Engineer: Which surface of the target, peptidyl-tRNA hydrolase, does this antibody Fv cover?

Target sequence: MKQVICMRHDLKMRRGKQIAQGAHASMAFLSDRLREKGAISLDDFSEVERTWLSAAFAKVCCRIDSEDELMEIHDKAVAAGLEVHLITDSGRTEFHGQPTRTCLAIGPDLAEKIDEITGHLQLL

Starting design: VH: QVQLVQSGAEVKKPGASVKVSCKASGYYFDFFPINWVRQAPGQGLEWMGEISFESGKTYYDEKFQGRVTMTRDTSISTAYMELSRLRSDDTAVYYCARALGTTRGGANYWGQGTTVTVSS VL: DIQMTQSPSFLSASVGDRVTITCRASQSVSIFLAWYQQKPEKAPKRLIYKGYILSSGVPSRFSGSGSGTEFTLTISSLQPEDFATYYCQQYFSFSPTFGQGTKLEIK

Backbone model:
């Protein structure tokens, strides 16, 4: 089991900003469900998600170098039936005030399933 | 249960302004953006803009830039949309809707609509 | 802006029919597409989001498919309460746009 974070390196975000964006992506499957329902329980998760939550929360961070590349990965992961969460920064503190797609998270799911989508990407 | 309750129908003359309110309940108002969408008689839906939950930042469709102002009062869980320099083709039903939070659009909870009629 | 074109604009069908409505985007919107149902003098109701995910409380006879530039809403067995106008909305761009609508009437 793993979760993969794909981070846009071409945006030249400072290290703290990259960490914050990756944290948003990693939390998104939890926070979206909590926000929508007002509460969550283990029954709100698939078996693979529950297994990941009960273990070490294994994460891999990969490099992406354009919005087009990010969206290609996003679309392939969705077509493969994977949980995918795309993060858009509001542009409030960077990006000249423009909303910007910064990263995404895939999974948690089976590592071999995710590797078919992201296995070719450089580690960050 | 999420509810969005809008202010009542308005009749305005060309050149005037209208301010529509949208009172939210049943959720944490500050956690979700509010979208505004309008529908002219017999026509389709038209997205106007969004007020974000994060610091109240606004995003307007190009068509409405310079004429629309979206605001909120978090102390009473109420969003507002004001459209100025009204024209007869601004006659429409105006809806507020709660968006998904991470994207603009895709709203799943809608107000009942506010009819604005602009006529001389 | 990303233009959304629905087809057909008007559809007549009978109870029990399988119905499809398509939505075509002028450029890729990935999976960021929602479908809405609107009955006369009512607010829209979201049926589908992320192209295929059924909204809570929506009957399973509704389904969505597609990604990129072409999307389909399917009603597998039309019911009397399904006669309405249907809209797609892309929410990929930072200025979301609706399709022009498809009016579904009883034959």
């Amino acid at each position: 089991m793993k979760q993969v974070i794909c981070m846009r390196h071409d945006l030249k975000m400072r290290r703290g900003k990259q960490i914050a964006q990756g944290a948003h992506a990693s939390m998104a499957f939890l926070s979206d469900r909590l926000r929508e329902k007002g509460a969550i329980s283990l029954d709100d998760f698939s078996e693979v998600e529950r297994t990941w939550l009960s273990a070490a929360f294994a994460k891999v961070c990969c490099r992406i170098d354009s919005e087009d590349e990010l969206m290609e990965i996003h679309d392939k992961a969705v077509a493969a039936g994977l949980e995918v969460h795309l993060i858009t920064d509001s542009g409030r503190t960077e990006f000249h005030g423009q909303p910007t797609r910064t990263c995404l998270a895939i999974g948690p799911d089976l590592a071999e399933k995710i590797d078919e989508i992201t296995g070719h990407l450089q580690l960050l | 249960q999420v509810q969005l309750v809008q202010s009542g129908a308005e009749v305005k003359k060309p050149g005037a302004s209208v301010k529509v309110s949208c009172k939210a309940s049943g959720y944490y108002f500050d956690f979700f953006p509010i979208n505004w969408v309008r529908q002219a008689p017999g026509q389709g839906l038209e997205w106007m803009g969004e007020i974000s939950f994060e610091s109240g930042k606004t995003y307007y469709d190009e068509k409405f830039q310079g004429r629309v102002t979206m605001t909120r009062d978090t102390s009473i869980s109420t969003a507002y949309m004001e459209l100025s320099r009204l024209r007869s083709d601004d006659t429409a039903v105006y809806y507020c809707a709660r968006a998904l939070g991470t994207t603009r659009g895709g709203a799943n909870y809608w107000g009942q609509g506010t009819t604005v009629t602009v006529s001389s | 802006d990303i233009q959304m074109t629905q087809s057909p604009s008007f559809l007549s069908a009978s109870v029990g029919d399988r119905v499809t409505i398509t939505c075509r985007a002028s450029q890729s919107v990935s999976i960021f597409l929602a479908w809405y149902q609107q009955k006369p003098e009512k607010a829209p109701k979201r049926l589908i989001y992320k192209g295929y995910i059924l909204s809570s409380g929506v009957p399973s006879r509704f389904s969505g498919s597609g990604s990129g530039t072409e999307f389909t809403l399917t009603i597998s067995s039309l019911q009397p309460e399904d006669f309405a106008t249907y809209y797609c909305q892309q929410y990929f761009s930072f200025s979301p746009t609706f399709g022009q609508g498809t009016k579904l009437e009883i034959k």

Analyst: It covers a helix bearing target R35 and E36, another bearing M71, H74 and D75, and nearby strands and loops including L86, T88, R92 and R101. Numbering runs sequentially along each chain, without an antibody scheme. All structures and binding effects here are computed estimates that experiments would have to confirm.

Engineer: The first round combines heavy-chain R to Y at position 98 with light-chain F to R at position 92 and F to L at position 94. Is stronger binding predicted?

Analyst: No, it appears far weaker. Originally, both phenylalanines rest against target R101, while heavy-chain R98 grazes target E36. The variant cannot be placed reliably, and no single mutation can be blamed.

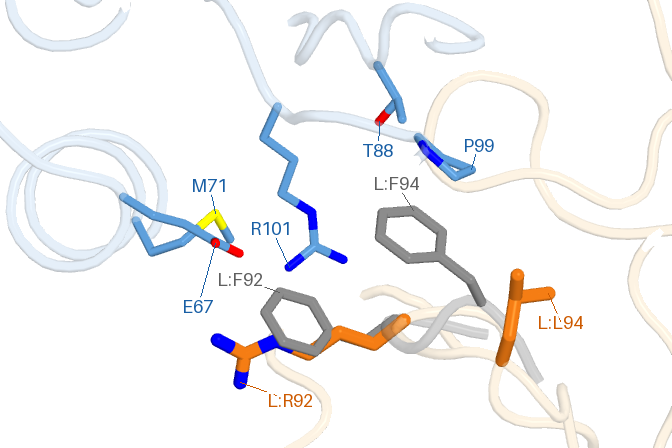
Light-chain F to R at position 92 and F to L at position 94, old side chains gray and new orange, with target M71, T88, P99 and R101 in blue. Throughout, dashed lines are the polar contacts of just the one model drawn; the text goes by what most predictions agree on, which may be fewer bonds.

Engineer: How does light-chain F to L at position 92 stack up against the start?

Analyst: Far behind in predicted binding. The phenylalanine lies against target M71 and R101, and its backbone hydrogen-bonds to R101. Leucine yields no dependable pose, suggesting that this patch needs a broad aromatic face.

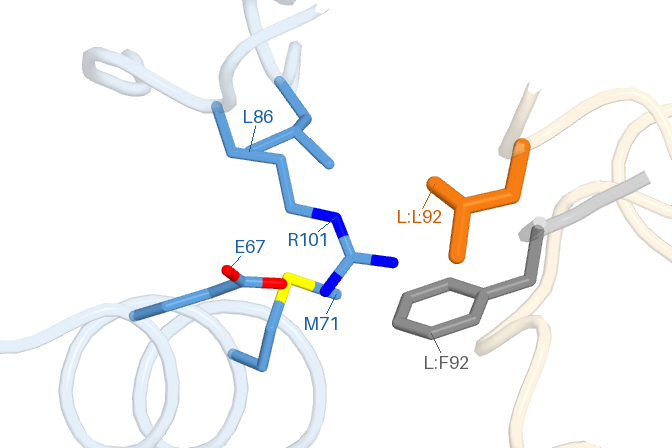
Light-chain F to L at position 92, with target M71, L86 and R101.

Engineer: Quick check on light-chain S to N at position 30: gain, loss, or wash?

Analyst: A large predicted loss. Serine hydrogen-bonds to target H74 and D75. The longer asparagine may not fit there, though the variant's placement is uncertain.

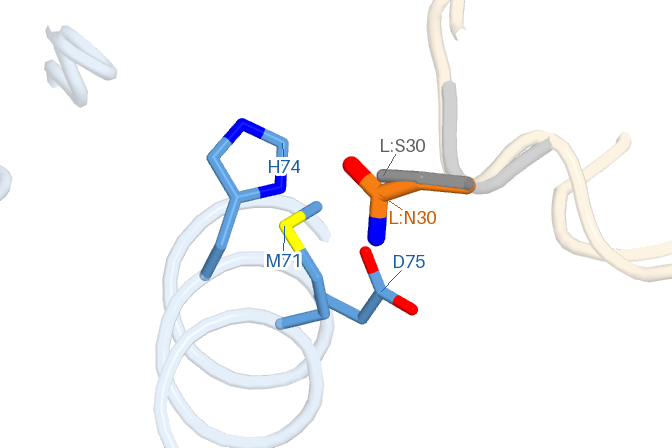
Light-chain S to N at position 30, overlaid on the earlier pose, with target M71, H74 and D75.

Engineer: Is light-chain F to M at position 32 predicted to strengthen binding?

Analyst: No, it appears weaker. The ring sits against target H74 and L86, whereas flexible methionine holds no lasting contact. New contacts elsewhere, with target R35 and E36, apparently don't compensate.

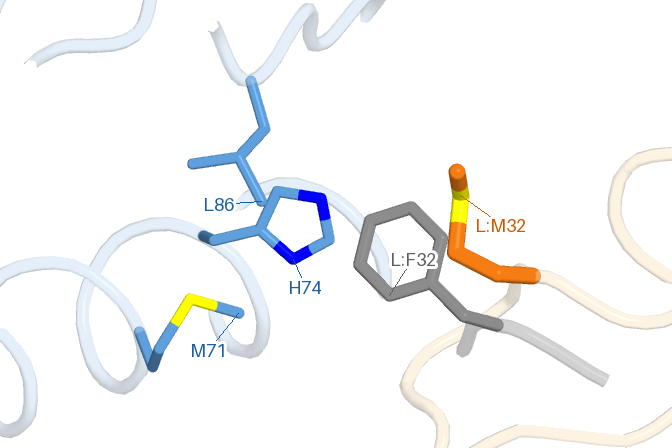
Light-chain F to M at position 32, with target M71, H74 and L86.

Engineer: How does heavy-chain L to S at position 100 compare?

Analyst: It is predicted to come out ahead, and becomes the current lead. Neither residue consistently touches the target, so the contacts don't explain why.

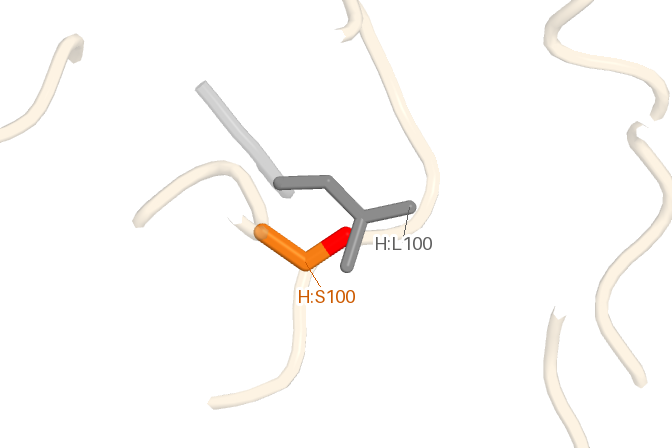
Heavy-chain L to S at position 100, with no target residue close enough to draw.

Engineer: Heavy-chain T to Y at position 102: gain, loss, or wash?

Analyst: A predicted wash, so threonine stays. It only brushes target D32 and R35, while tyrosine leans on target H24 and R35. Extra contact need not improve a design.

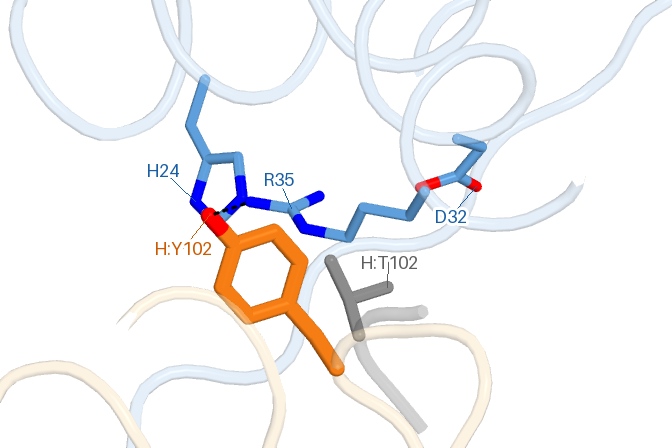
Heavy-chain T to Y at position 102, with target H24, D32 and R35.

Engineer: Is heavy-chain F to E at position 31 expected to tighten binding?

Analyst: Yes, it appears stronger, and joins the current lead. Phenylalanine hardly reaches target R35, but glutamate forms a salt bridge with it, so charge pairing plausibly helps. The backbone of light-chain S56 also gains a hydrogen bond to target E36.

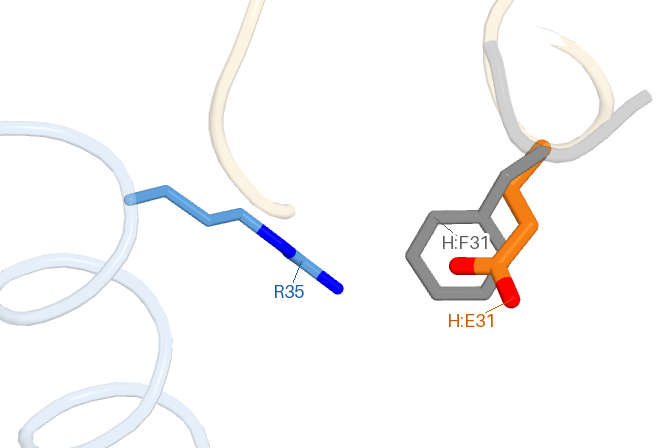
Heavy-chain F to E at position 31, with target R35 and the old binder overlaid on the new pose.

Engineer: How does heavy-chain E to D at position 50 fare alongside light-chain S to M at position 56 and F to L at position 92?

Analyst: Far behind the current lead, as modelled. Neither acid engages the target steadily. Methionine trades serine's hold on target E36 for contact with target K37, and leucine keeps target R101 but loses M71. That echoes the earlier leucine result, although this round cannot separate the effects.

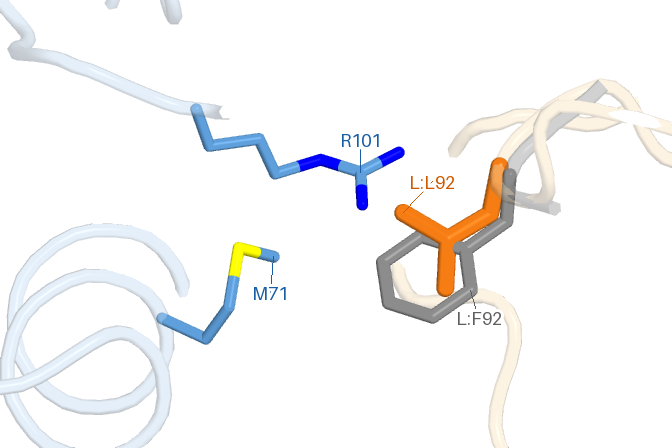
Light-chain F to L at position 92, with target M71 and R101.

Engineer: Heavy-chain E to Q at position 50, T to Y at position 58 and S to H at position 100: gain, loss, or wash?

Analyst: A large computed loss. Of the original residues, only the serine even grazes the target, at E36. Without a trustworthy pose for the variant, the cause stays unclear.

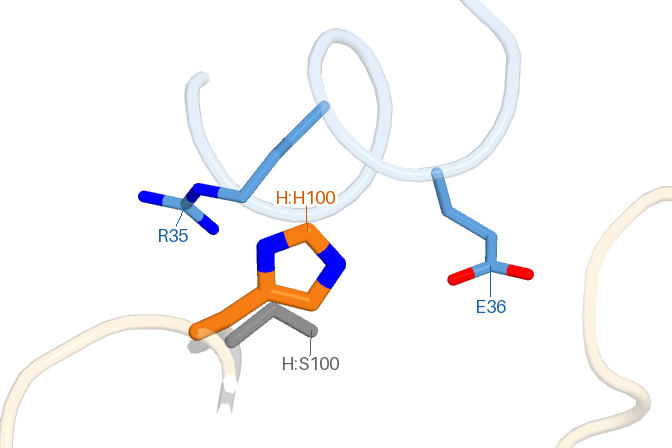
Heavy-chain S to H at position 100, with target R35 and E36.

Engineer: Does heavy-chain G to E at position 101 improve predicted binding?

Analyst: No, it appears weaker. Both residues only skim target D32. Bringing a carboxylate near that acid may cause repulsion, or the loop may miss glycine's flexibility.

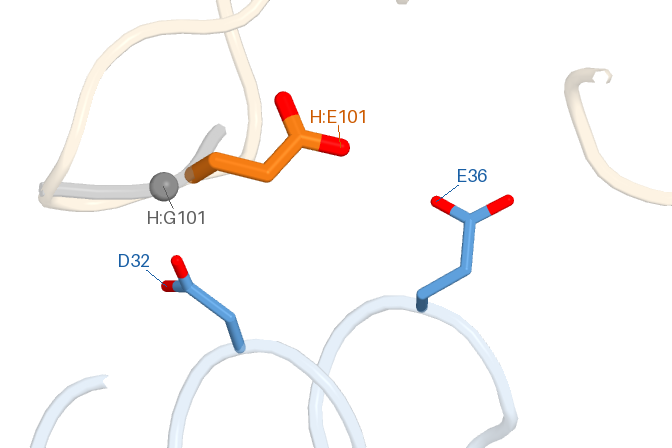
Heavy-chain G to E at position 101, with target D32 and E36.

Engineer: How does heavy-chain S to W at position 100 stack up?

Analyst: Roughly level in the predictions, so serine stays. Tryptophan turns a glancing touch on target E36 into fuller contact, without evident benefit.

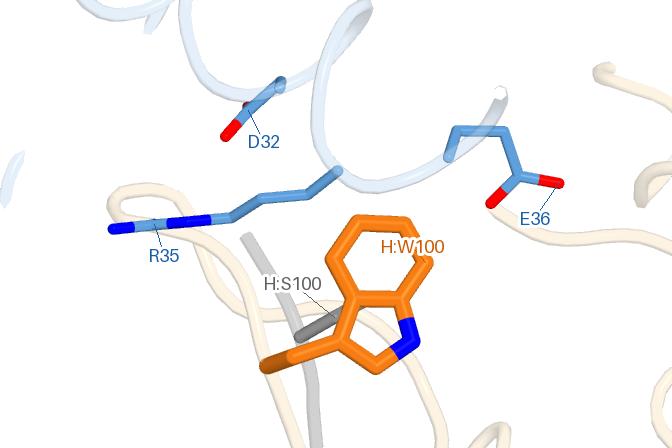
Heavy-chain S to W at position 100, with target D32, R35 and E36.

Engineer: Quick check on heavy-chain K to S at position 57: gain, loss, or wash?

Analyst: A computed wash, leaving the current lead unchanged. Lysine lies against target R92 and serine lets go, so this contact between like charges seems dispensable.

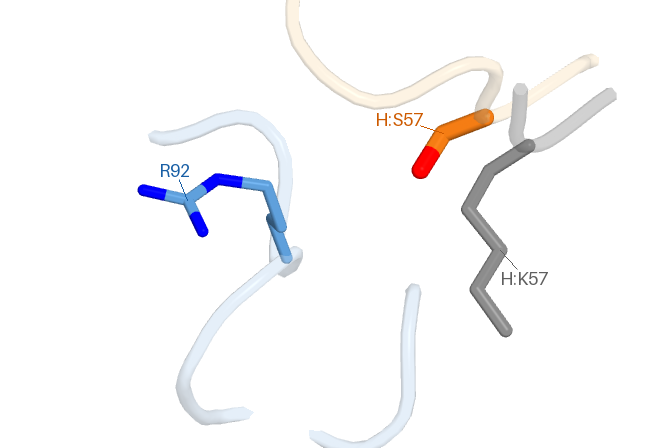
Heavy-chain K to S at position 57, with target R92.

Engineer: Is stronger binding predicted for heavy-chain P to F at position 33, K to S at position 57 and S to W at position 100 together?

Analyst: Yes, it appears stronger, and all three enter the current lead. The pose shifts. Phenylalanine brushes target S90 where proline had no stable contact, serine loosens the contact with target R92, and tryptophan settles against target R35. Heavy-chain F32 leaves that R35, but heavy-chain D30 forms a salt bridge with it, and heavy-chain F29 meets target L34 and R35. Two mutations are neutral alone and the phenylalanine is untested alone, so credit goes to the combination.

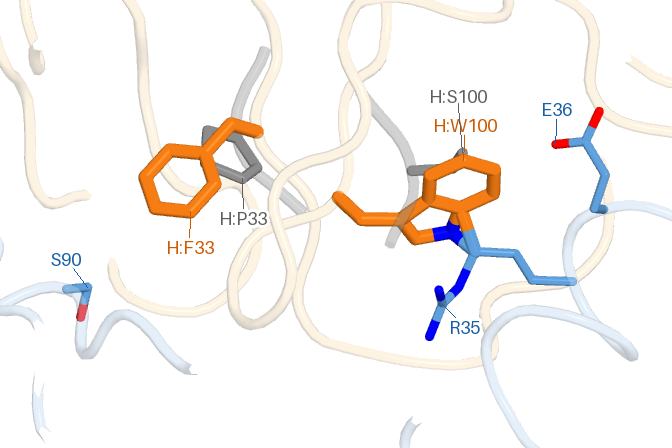
Heavy-chain S to W at position 100 and P to F at position 33, with target R35, E36 and S90.

Engineer: Where does heavy-chain N to D at position 108 stand?

Analyst: Behind in predicted binding. Neither residue holds the target, so the effect is probably indirect. Heavy-chain T102 loses target H24 and its backbone hydrogen bond with target T88, and heavy-chain T103 loses its hydrogen bond to target D32. Replacement contacts, including a salt bridge from heavy-chain R104 to that D32, seem insufficient.

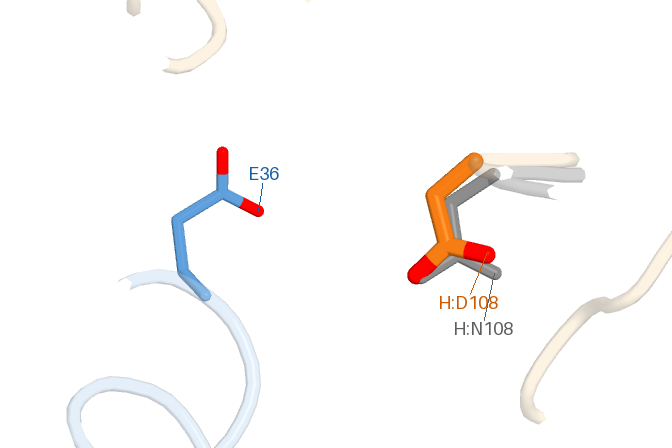
Heavy-chain N to D at position 108, with target E36.

Engineer: Heavy-chain D to L at position 30, W to I at position 100 and A to F at position 107: gain, loss, or wash?

Analyst: A predicted loss. Leucine gives up the salt bridge to target R35, isoleucine keeps contact with that arginine and adds target E36, and position 107 remains unengaged. Hydrogen bonds to target T88 and D32 also disappear. Any of these changes could contribute.

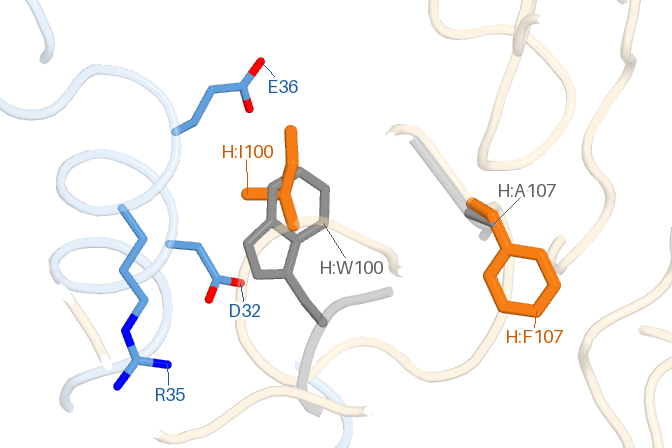
Heavy-chain W to I at position 100 and A to F at position 107, with target D32, R35 and E36 and the old binder overlaid on the new pose.

Engineer: Is heavy-chain G to A at position 101 predicted to strengthen binding?

Analyst: No, it appears comparable, so glycine stays. Alanine just reaches target T88, where glycine makes no lasting contact. Heavy-chain F29 and D30 lose their hold on target L34 and R35 at no apparent net cost.

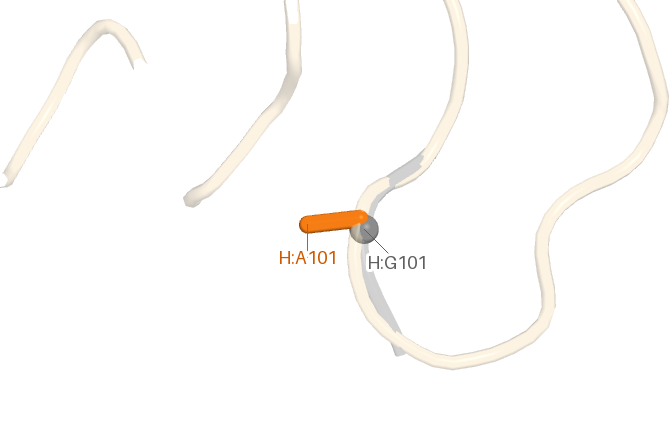
Heavy-chain G to A at position 101, with no target residue close enough to draw.

Engineer: How does heavy-chain F to Q at position 29 fare with light-chain S to Y at position 30 and F to Q at position 92?

Analyst: Far behind, by prediction. Heavy-chain Q29 loses target L34 and scarcely meets R35. Light-chain Y30 touches target M71 instead of hydrogen-bonding to H74 and D75, while light-chain Q92 keeps only packing against target R101. Contacts elsewhere with target P99, H74 and E36 also go. Both light-chain positions are sensitive in earlier rounds, but their shares here are unknown.

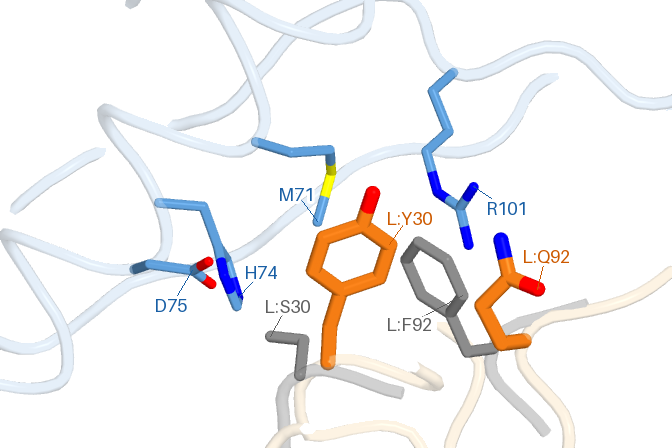
Light-chain S to Y at position 30 and F to Q at position 92, with target M71, H74, D75 and R101.

Engineer: Which design ranks highest overall?

Analyst: The current lead, predicted to be far better than the start. Its mutations are all heavy-chain: F to E at position 31, P to F at position 33, K to S at position 57 and L to W at position 100.

Its sequence: VH: QVQLVQSGAEVKKPGASVKVSCKASGYYFDEFFINWVRQAPGQGLEWMGEISFESGSTYYDEKFQGRVTMTRDTSISTAYMELSRLRSDDTAVYYCARAWGTTRGGANYWGQGTTVTVSS VL: DIQMTQSPSFLSASVGDRVTITCRASQSVSIFLAWYQQKPEKAPKRLIYKGYILSSGVPSRFSGSGSGTEFTLTISSLQPEDFATYYCQQYFSFSPTFGQGTKLEIK

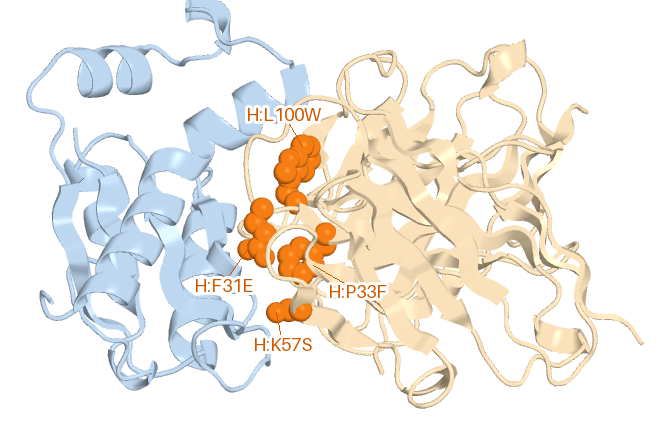
The whole final complex, target pale blue and binder pale orange, with side chains that differ from the start as orange spheres.

Engineer: What does this target want from a binder?

Analyst: The predictions favor a small hydrogen-bonding serine at light-chain position 30 for target H74 and D75, an aromatic ring at light-chain 32 for target H74 and L86, and another at light-chain 92 for target M71 and R101. Light-chain F94 covers target T88, P99 and R101, though its contribution is never isolated.

They also favor an acid near target R35, supplied by heavy-chain E31 before the pose shifts and D30 afterward, and appear to favor keeping heavy-chain T102 and T103 hydrogen-bonded to target T88 and D32. Heavy-chain position 100 follows no simple size rule. They argue against acids at heavy-chain 101 or 108, enlarging light-chain S30, and replacing the rings of light-chain F32 or F92 with nonaromatic side chains.